# A minibinder on the helical face of phage tail assembly chaperone G

The surface covered by this 76-residue minibinder was a largely helical face of phage tail assembly chaperone G from Turicibacter, with polar side chains surrounding a nonpolar patch. All structures and binding effects described here were computed, not measured.

Target, possibly one domain of the protein: MELILNNTTYQSKRIVGSVYDSYCEKMDYITKTQEEEKRGWNKDDMAIMREFLVEYYNNQFTATDLYEQLSIDELIVQFMGVQVEIEKNINSRLEVLAKK

Starting binder: SEKKKLKKKIKQLIKALEKYMPNSWVYKFLKKRAKKLLESEEDDEEFIAKLQQLVKILIGLLDMVDPDVAEEIANQ

Backbone model:
């Protein structure tokens, strides 16, 4: 994945098992707490998303950089876009394995 | 109306995303939220902002898998 901050383009690291596990834990926590509290996005959700993205981009920027430079909508798209990247990787591998 | 246009866009975006990720957790999560907003009869500024936010999120995700369709719907 790519992220542009202040005209600099950053590349995310590969989605290996540790990245996948970290993302699933955070996404699961955010969505479960939203359902239990019957609420939408809040600042605690945003902080969790920023924490993950900093790690996912190899600490090339900080959570403060994301807080100051991304809108809430852009932050959510970036975080949910990780799920899209995971599924692209899974579907590509399943297509290779399904060939006879 | 603005509300009507936003709800129409949400329906189009959910249908387009289904083509690419019908079984994804993200798609199912967003579809469930879209259904609640689409069924609502609210029309205040806070509700319109929720619709606008959902449209932006859906366009951003669709752009990752089908940028041409995302642009087409964004320009409606």
């Amino acid at each position: 994945m790519e992220l542009i901050l202040n005209n600099t383009t950053y590349q995310s690291k590969r989605i290996v098992g540790s990245v996948y596990d970290s993302y699933c834990e955070k996404m699961d926590y955010i969505t479960k707490t939203q359902e239990e509290e019957k609420r939408g996005w809040n600042k605690d959700d945003m902080a969790i998303m920023r924490e993950f993205l900093v790690e996912y981009y190899n600490n090339q920027f900080t959570a403060t950089d994301l807080y100051e430079q991304l809108s809430i909508d852009e932050l959510i798209v970036q975080f949910m876009g990780v799920q899209v990247e995971i599924e692209k990787n899974i579907n590509s591998r399943l297509e290779v394995l399904a060939k006879k | 109306s603005e509300k009507k246009k936003l709800k129409k866009k949400i329906k189009q975006l959910i249908k387009a995303l289904e083509k690419y990720m019908p079984n994804s957790w993200v798609y199912k999560f967003l579809k469930k939220r879209a259904k609640k907003l689409l069924e609502s009869e609210e029309d205040d500024e806070e509700f319109i902002a929720k619709l606008q936010q959902l449209v932006k999120i859906l366009i951003g995700l669709l752009d990752m898998v089908d940028p041409d369709v995302a642009e087409e719907i964004a320009n409606q």

Binder helix 2 lay across target Met27, Thr31, Gln34, Trp41 and Met80, while helix 3 followed the target from Asp73 to Val84. Each round modified the best design so far, the current lead.

## Round 1: R33Q, K36R, Q53L

Due to R33Q, K36R and Q53L, the predicted interaction was greatly reinforced, and this became the current lead. Binder Leu53 traded a hydrogen bond to target Asp73 for packing against Ile72 and Asp73. Binder Gln33 preserved the hydrogen bond to target Gln34, and Arg36 only grazed the surface. Binder Leu30 and Ile57 also reached target Trp41. Better nonpolar burial may explain the gain, though no replacement was isolated.

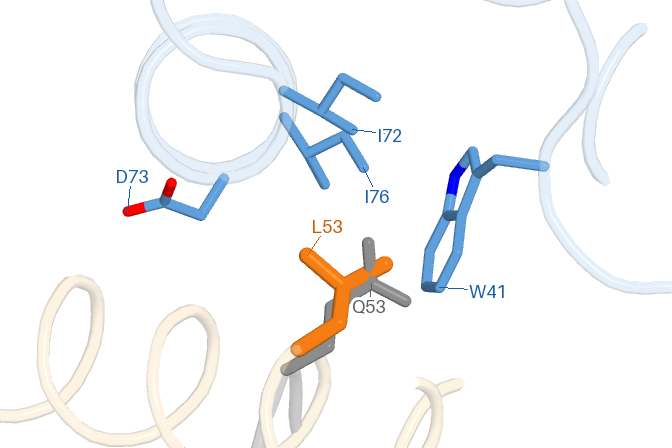
Q53L beside target Ile72 and Asp73, with the old side chain gray, the new one orange and target residues blue. The close-ups each come from a single predicted structure, whose polar contacts are dashed; a bond that most other predictions lack is treated as absent in the text.

## Round 2: L30I, K56E, M64F

L30I, K56E and M64F made the binder bind far worse in the prediction. Binder Glu56 brought a negative charge close to target Asp73, and both Ile30 and Val26 lost target Met80. Repulsion and poorer packing probably outweighed binder Phe64's added contacts with target Met1 and Lys88.

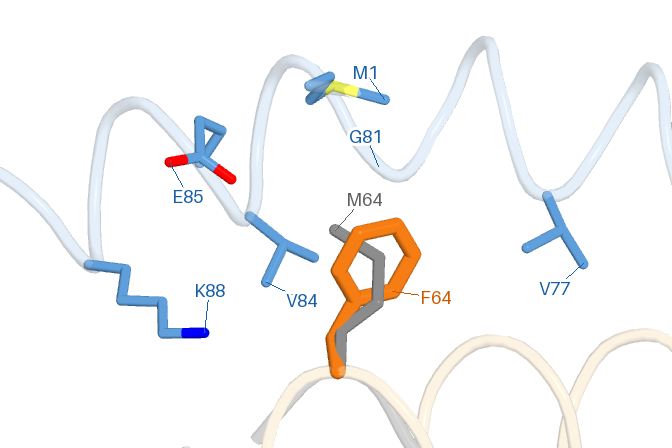
M64F near target Met1, Gly81, Val84 and Lys88.

## Round 3: K56T, I57T, L61F

With K56T, I57T and L61F, the binder's modelled hold loosened. Binder Ile57 had touched target Trp41, Asp73, Ile76 and Val77; the smaller, more polar threonine retained only Ile76. Binder Thr56 still met target Asp73 and Phe61 added Val77, but Leu30 and Met64 lost packing, suggesting a poorer overall fit.

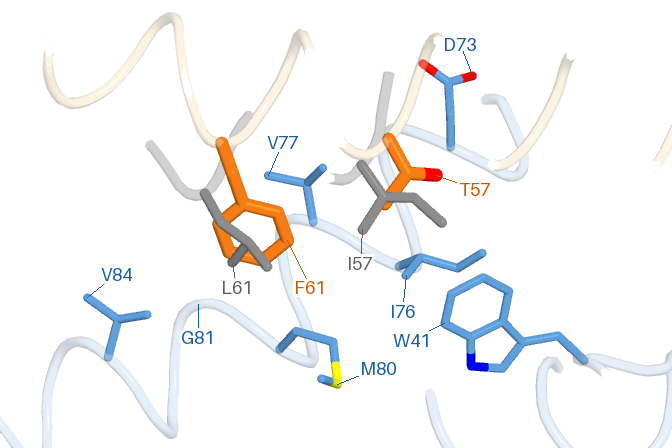
I57T and L61F among target Trp41, Ile76, Val77 and Met80.

## Round 4: K32Y, I57Y

Due to K32Y and I57Y, the computed interaction was severely undermined. The variant could not be placed reliably, so its contacts were unknown. Binder Lys32's salt bridge to target Glu35 was no longer possible, and tyrosine may have been too bulky for Ile57's niche.

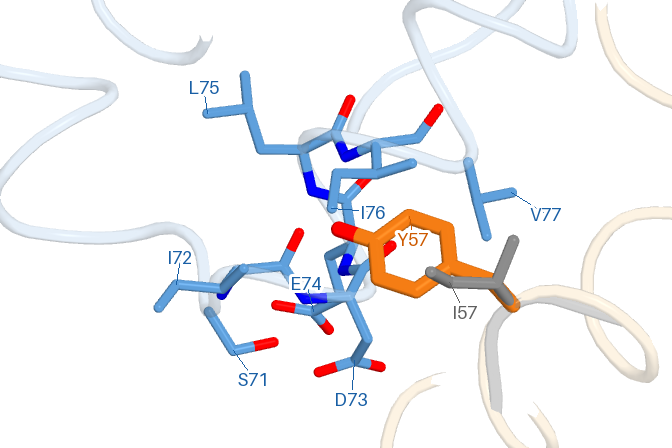
I57Y, laid onto the earlier design's pose, near target Asp73, Ile76 and Val77.

## Round 5: K32R, L61N

K32R and L61N were predicted to make the binder bind worse. Binder Arg32 only brushed target Glu35, and Asn61 gave up leucine's packing against target Met80. An amide is a poor partner for that nonpolar surface, making L61N the likelier cause.

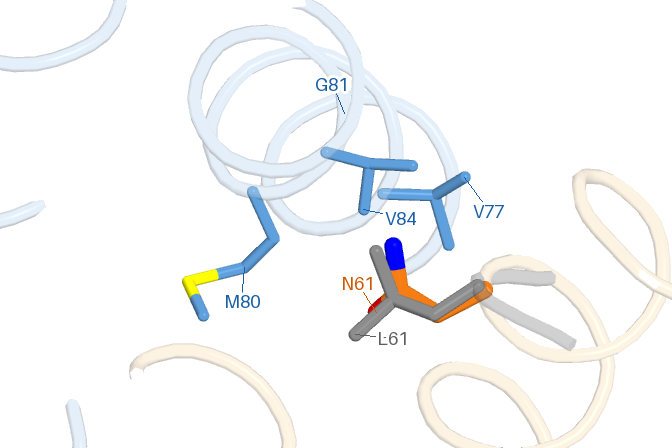
L61N facing target Val77, Met80, Gly81 and Val84.

## Round 6: I57V, M64F

With I57V and M64F, the expected hold was essentially unchanged, and the current lead stayed. Binder Val57 lost target Trp41 but kept Asp73, Ile76 and Val77, while Phe64 moved from target Gly81 and Val84 to Val77. Both remained nonpolar, which may explain the tolerance.

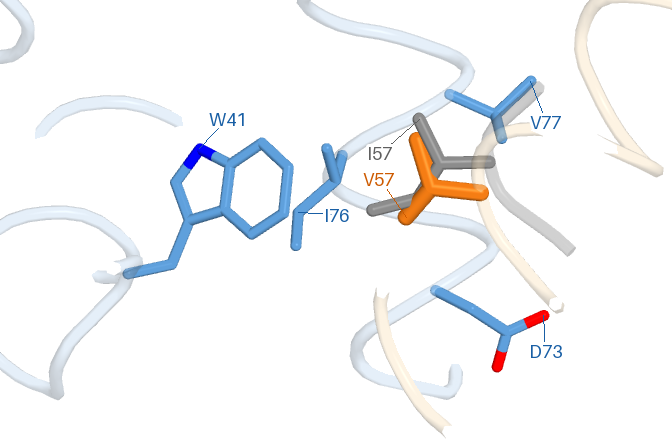
I57V beside target Trp41, Asp73, Ile76 and Val77.

## Round 7: F29L, R36L

Due to F29L and R36L, the predicted interaction was undermined. Binder Phe29 had rested against target Thr31 and Met80, which leucine merely skimmed, and Leu36 found no lasting partner. Binder Leu30 and Ile57 also lost target Trp41 and Gln33 lost its hydrogen bond, suggesting that the neighbourhood had loosened.

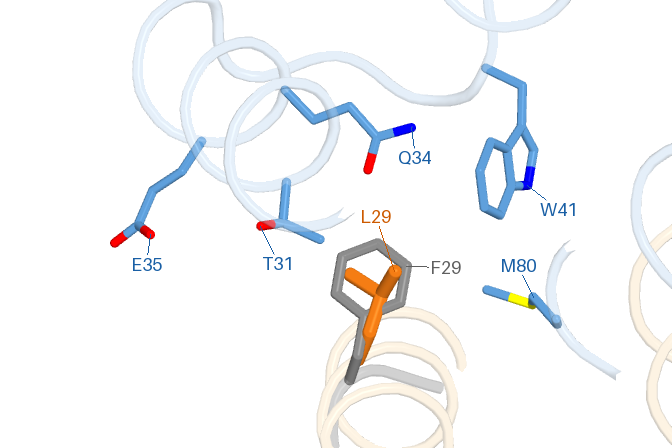
F29L near target Thr31, Gln34, Trp41 and Met80.

## Round 8: L30W, K32N

L30W and K32N left predicted binding about the same, and neither was kept. Binder Trp30 added target Ile76 to Trp41 and Met80, whereas Asn32 gave up the salt bridge to target Glu35. Binder Val26, Gln33 and Ile57 also shed contacts, so gains and losses perhaps cancelled.

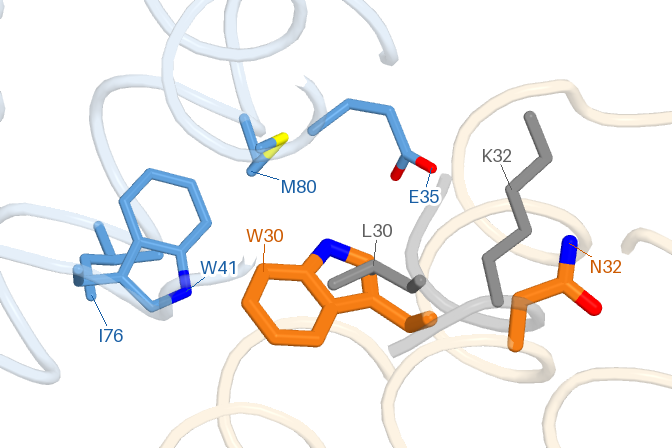
L30W and K32N with target Glu35, Trp41, Ile76 and Met80.

## Round 9: F29M, M64I

With F29M and M64I, the computed hold loosened. Binder Met29 kept phenylalanine's partners, target Thr31 and Met80, while Ile64 retained target Val84 but lost Gly81. That small change did not clearly explain the decline.

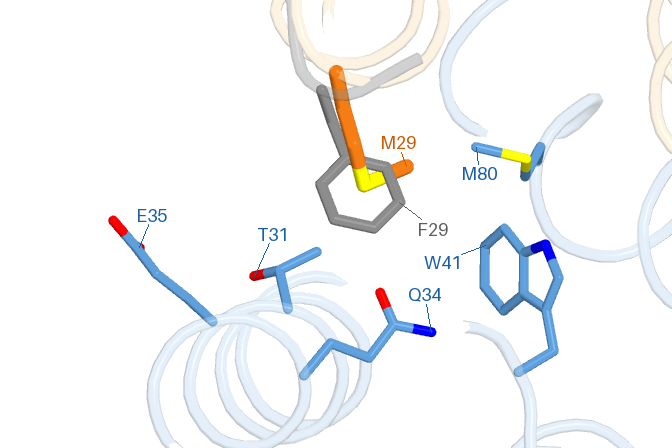
F29M beside target Thr31 and Met80.

## Round 10: I57L, M64D

Due to I57L and M64D, the modelled interaction was badly undermined, and no dependable arrangement emerged. Aspartate put a charge where binder Met64 had covered target Gly81 and Val84, a plausible penalty. Leucine's different branching at binder position 57 could also have mattered.

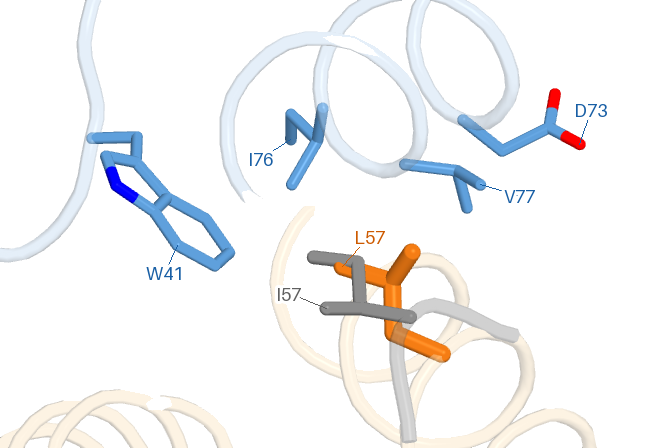
I57L with target Trp41, Asp73, Ile76 and Val77.

## Round 11: M21L, R36K

M21L and R36K made no clear difference to predicted binding, so the current lead stood. In the binder's loop, Leu21 covered target Val84 as methionine had. Binder Lys36 had no persistent partner, and Leu30 and Gln33 lost contacts with target Trp41 and Gln34, respectively, at little apparent cost.

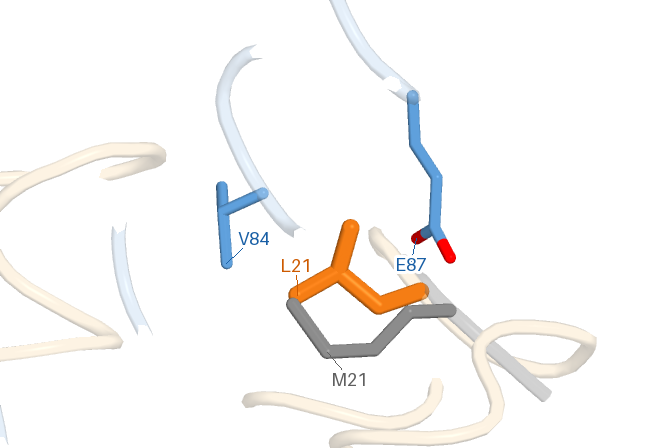
M21L near target Val84 and Glu87.

## Round 12: S24N, M64Y, V65R

With S24N, M64Y and V65R, the predicted hold loosened sharply, leaving no trustworthy complex. Binder Ser24 had hydrogen-bonded to target Glu87. Tyrosine may have crowded target Gly81, or binder Arg65 repelled target Lys88, but neither could be checked.

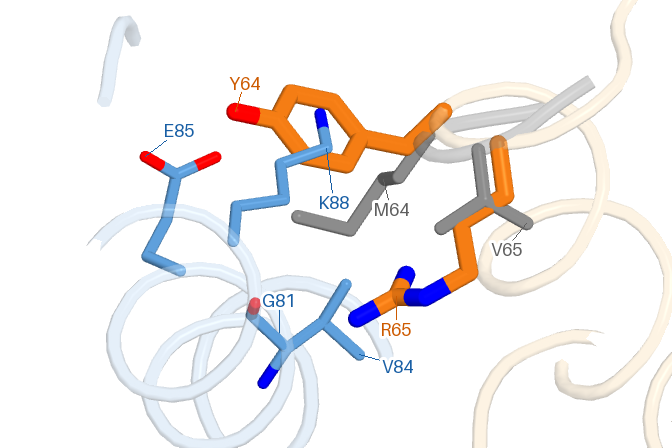
M64Y and V65R, laid onto the earlier design's pose, near target Gly81, Val84 and Lys88.

## Round 13: F29N, K32R

Due to F29N and K32R, the computed interaction was reinforced, and this became the current lead. Binder Asn29 gave up packing against target Thr31, kept Met80 and hydrogen-bonded to Gln34, which neither leucine nor methionine had done. Binder Arg32 lay along target Glu35 in a salt bridge, and Gln33 gained target Trp41. This edge of the site seemed to suit an amide, though the replacements shared the credit.

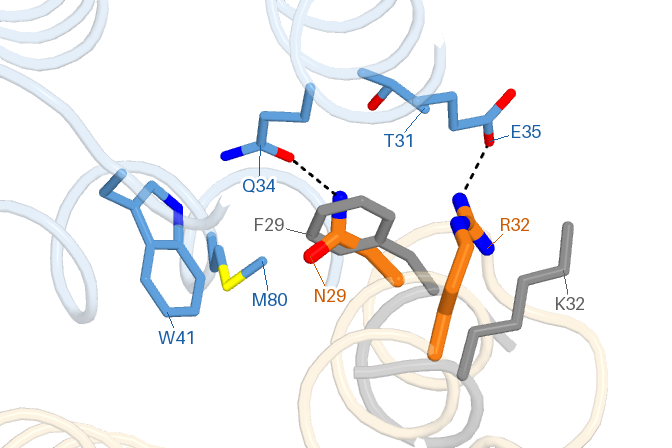
F29N and K32R with target Thr31, Gln34, Glu35 and Met80.

## Round 14: V26I, R36K, V65E

V26I, R36K and V65E were predicted to make the binder bind far worse. Binder Ile26 kept target Met80 and Gln83, and Glu65 gained a salt bridge to target Lys88. However, binder Lys36 lost arginine's contact with target Arg39, Asn29 lost Gln34 and Mt80's nearby surface, and Leu30 lost Trp41. The new ion pair apparently could not offset the disturbance along helix 2.

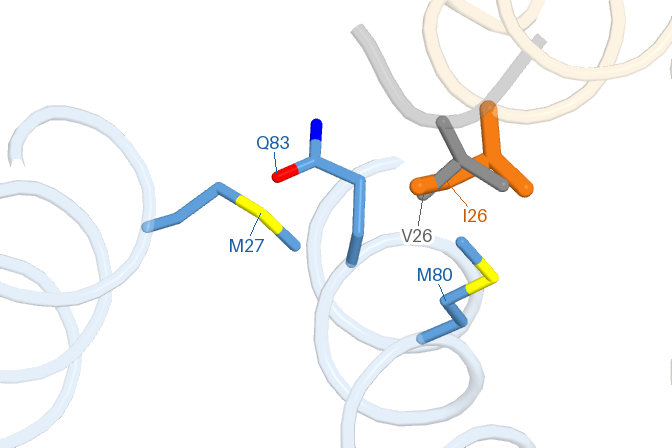
V26I beside target Met27, Met80 and Gln83.

## Round 15: W25M, R32A

With W25M and R32A, the modelled hold tightened, and this became the current lead. Binder Trp25 had touched target Met27, Phe79 and Met80 and hydrogen-bonded to Gln83; methionine instead lay against Cys24, Met27 and Asp28. Binder Val26 and Asn29 gained target Met27, although Asn29 left Met80. The slimmer side chain may have let helix 2 settle, and Ala32 showed that the salt bridge to target Glu35 was dispensable here.

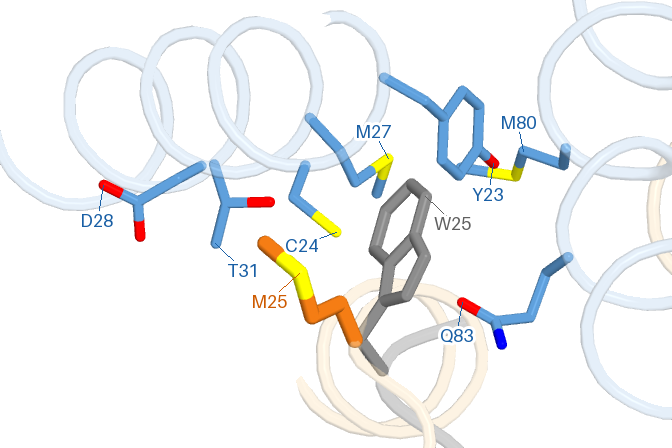
W25M among target Cys24, Met27, Asp28, Met80 and Gln83.

## Round 16: L30E, R36L, L53V

Due to L30E, R36L and L53V, the predicted interaction was undermined. The binder shifted, and Glu30 hydrogen-bonded to target Trp41 instead of packing against it and Met80. Binder Leu36 lost target Arg39, and the shorter Val53 lost Ile72. A charge in the nonpolar patch and thinner packing were both plausible costs.

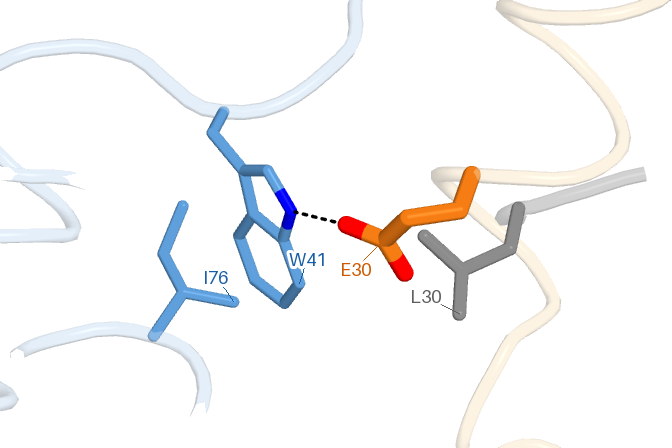
L30E near target Trp41 and Ile76, with the old binder laid onto the new pose.

## Round 17: Q33S, L53G, M64S

Q33S, L53G and M64S made the binder bind far worse in the prediction. Binder Ser33 kept target Trp41 but lost hydrogen bonds to Gln34 and the Arg39 backbone. Binder Gly53 and Ser64 gave up the packing at both ends of helix 3's contact strip. The binder slid into new hydrogen bonds with target Glu87, which apparently did not compensate.

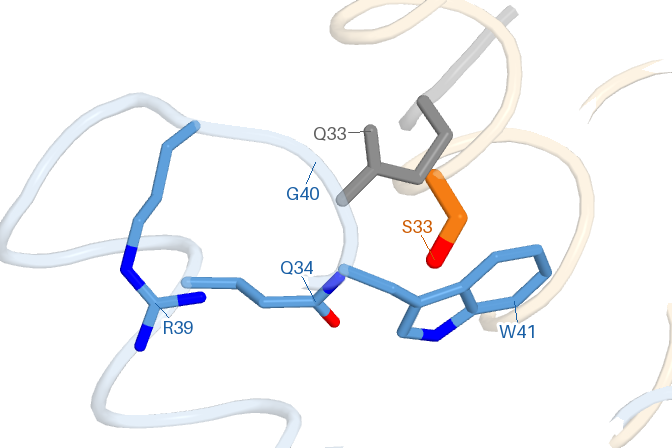
Q33S beside target Gln34, Arg39 and Trp41.

## What this target wants

The best design came from round 15 and carried W25M, F29N, K32A, R33Q, K36R and Q53L. It was predicted to bind far better than the starting binder, with a confidently modelled interface.

Final binder: SEKKKLKKKIKQLIKALEKYMPNSMVYKNLKAQAKRLLESEEDDEEFIAKLQLLVKILIGLLDMVDPDVAEEIANQ

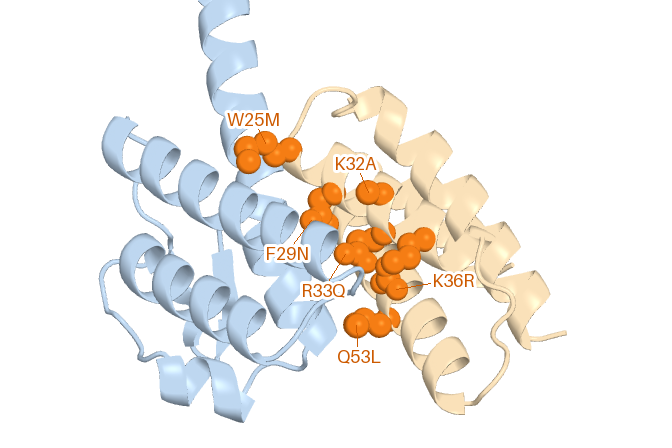
The final complex, with the target pale blue, the binder pale orange and side chains that differ from the start as orange spheres.

The predictions favored a nonpolar centre, with binder Val26, Leu30, Ile57 and Leu61 covering target Trp41, Ile76, Val77 and Met80. Binder Leu53 extended it to target Ile72, and Met21 and Met64 to Val84. Valine at binder position 57, tryptophan at 30 and leucine at 21 were each tolerated in combination, as was phenylalanine at 64 in one of its two settings.

Along helix 2, they favored flexible Met25 against target Met27, and the amides Asn29 and Gln33 hydrogen-bonding to target Thr31, Gln34 and the Arg39 backbone. Binder Arg36 rested against target Arg39, while position 32 needed no charge.

Designs fared worse with polar or charged residues at binder positions 30, 57, 61 or 64, a shortened side chain at 53, or an acid at 56 facing target Asp73. Because replacements always came together, these preferences remain inferences, but they favor preserving the nonpolar fit over adding peripheral salt bridges.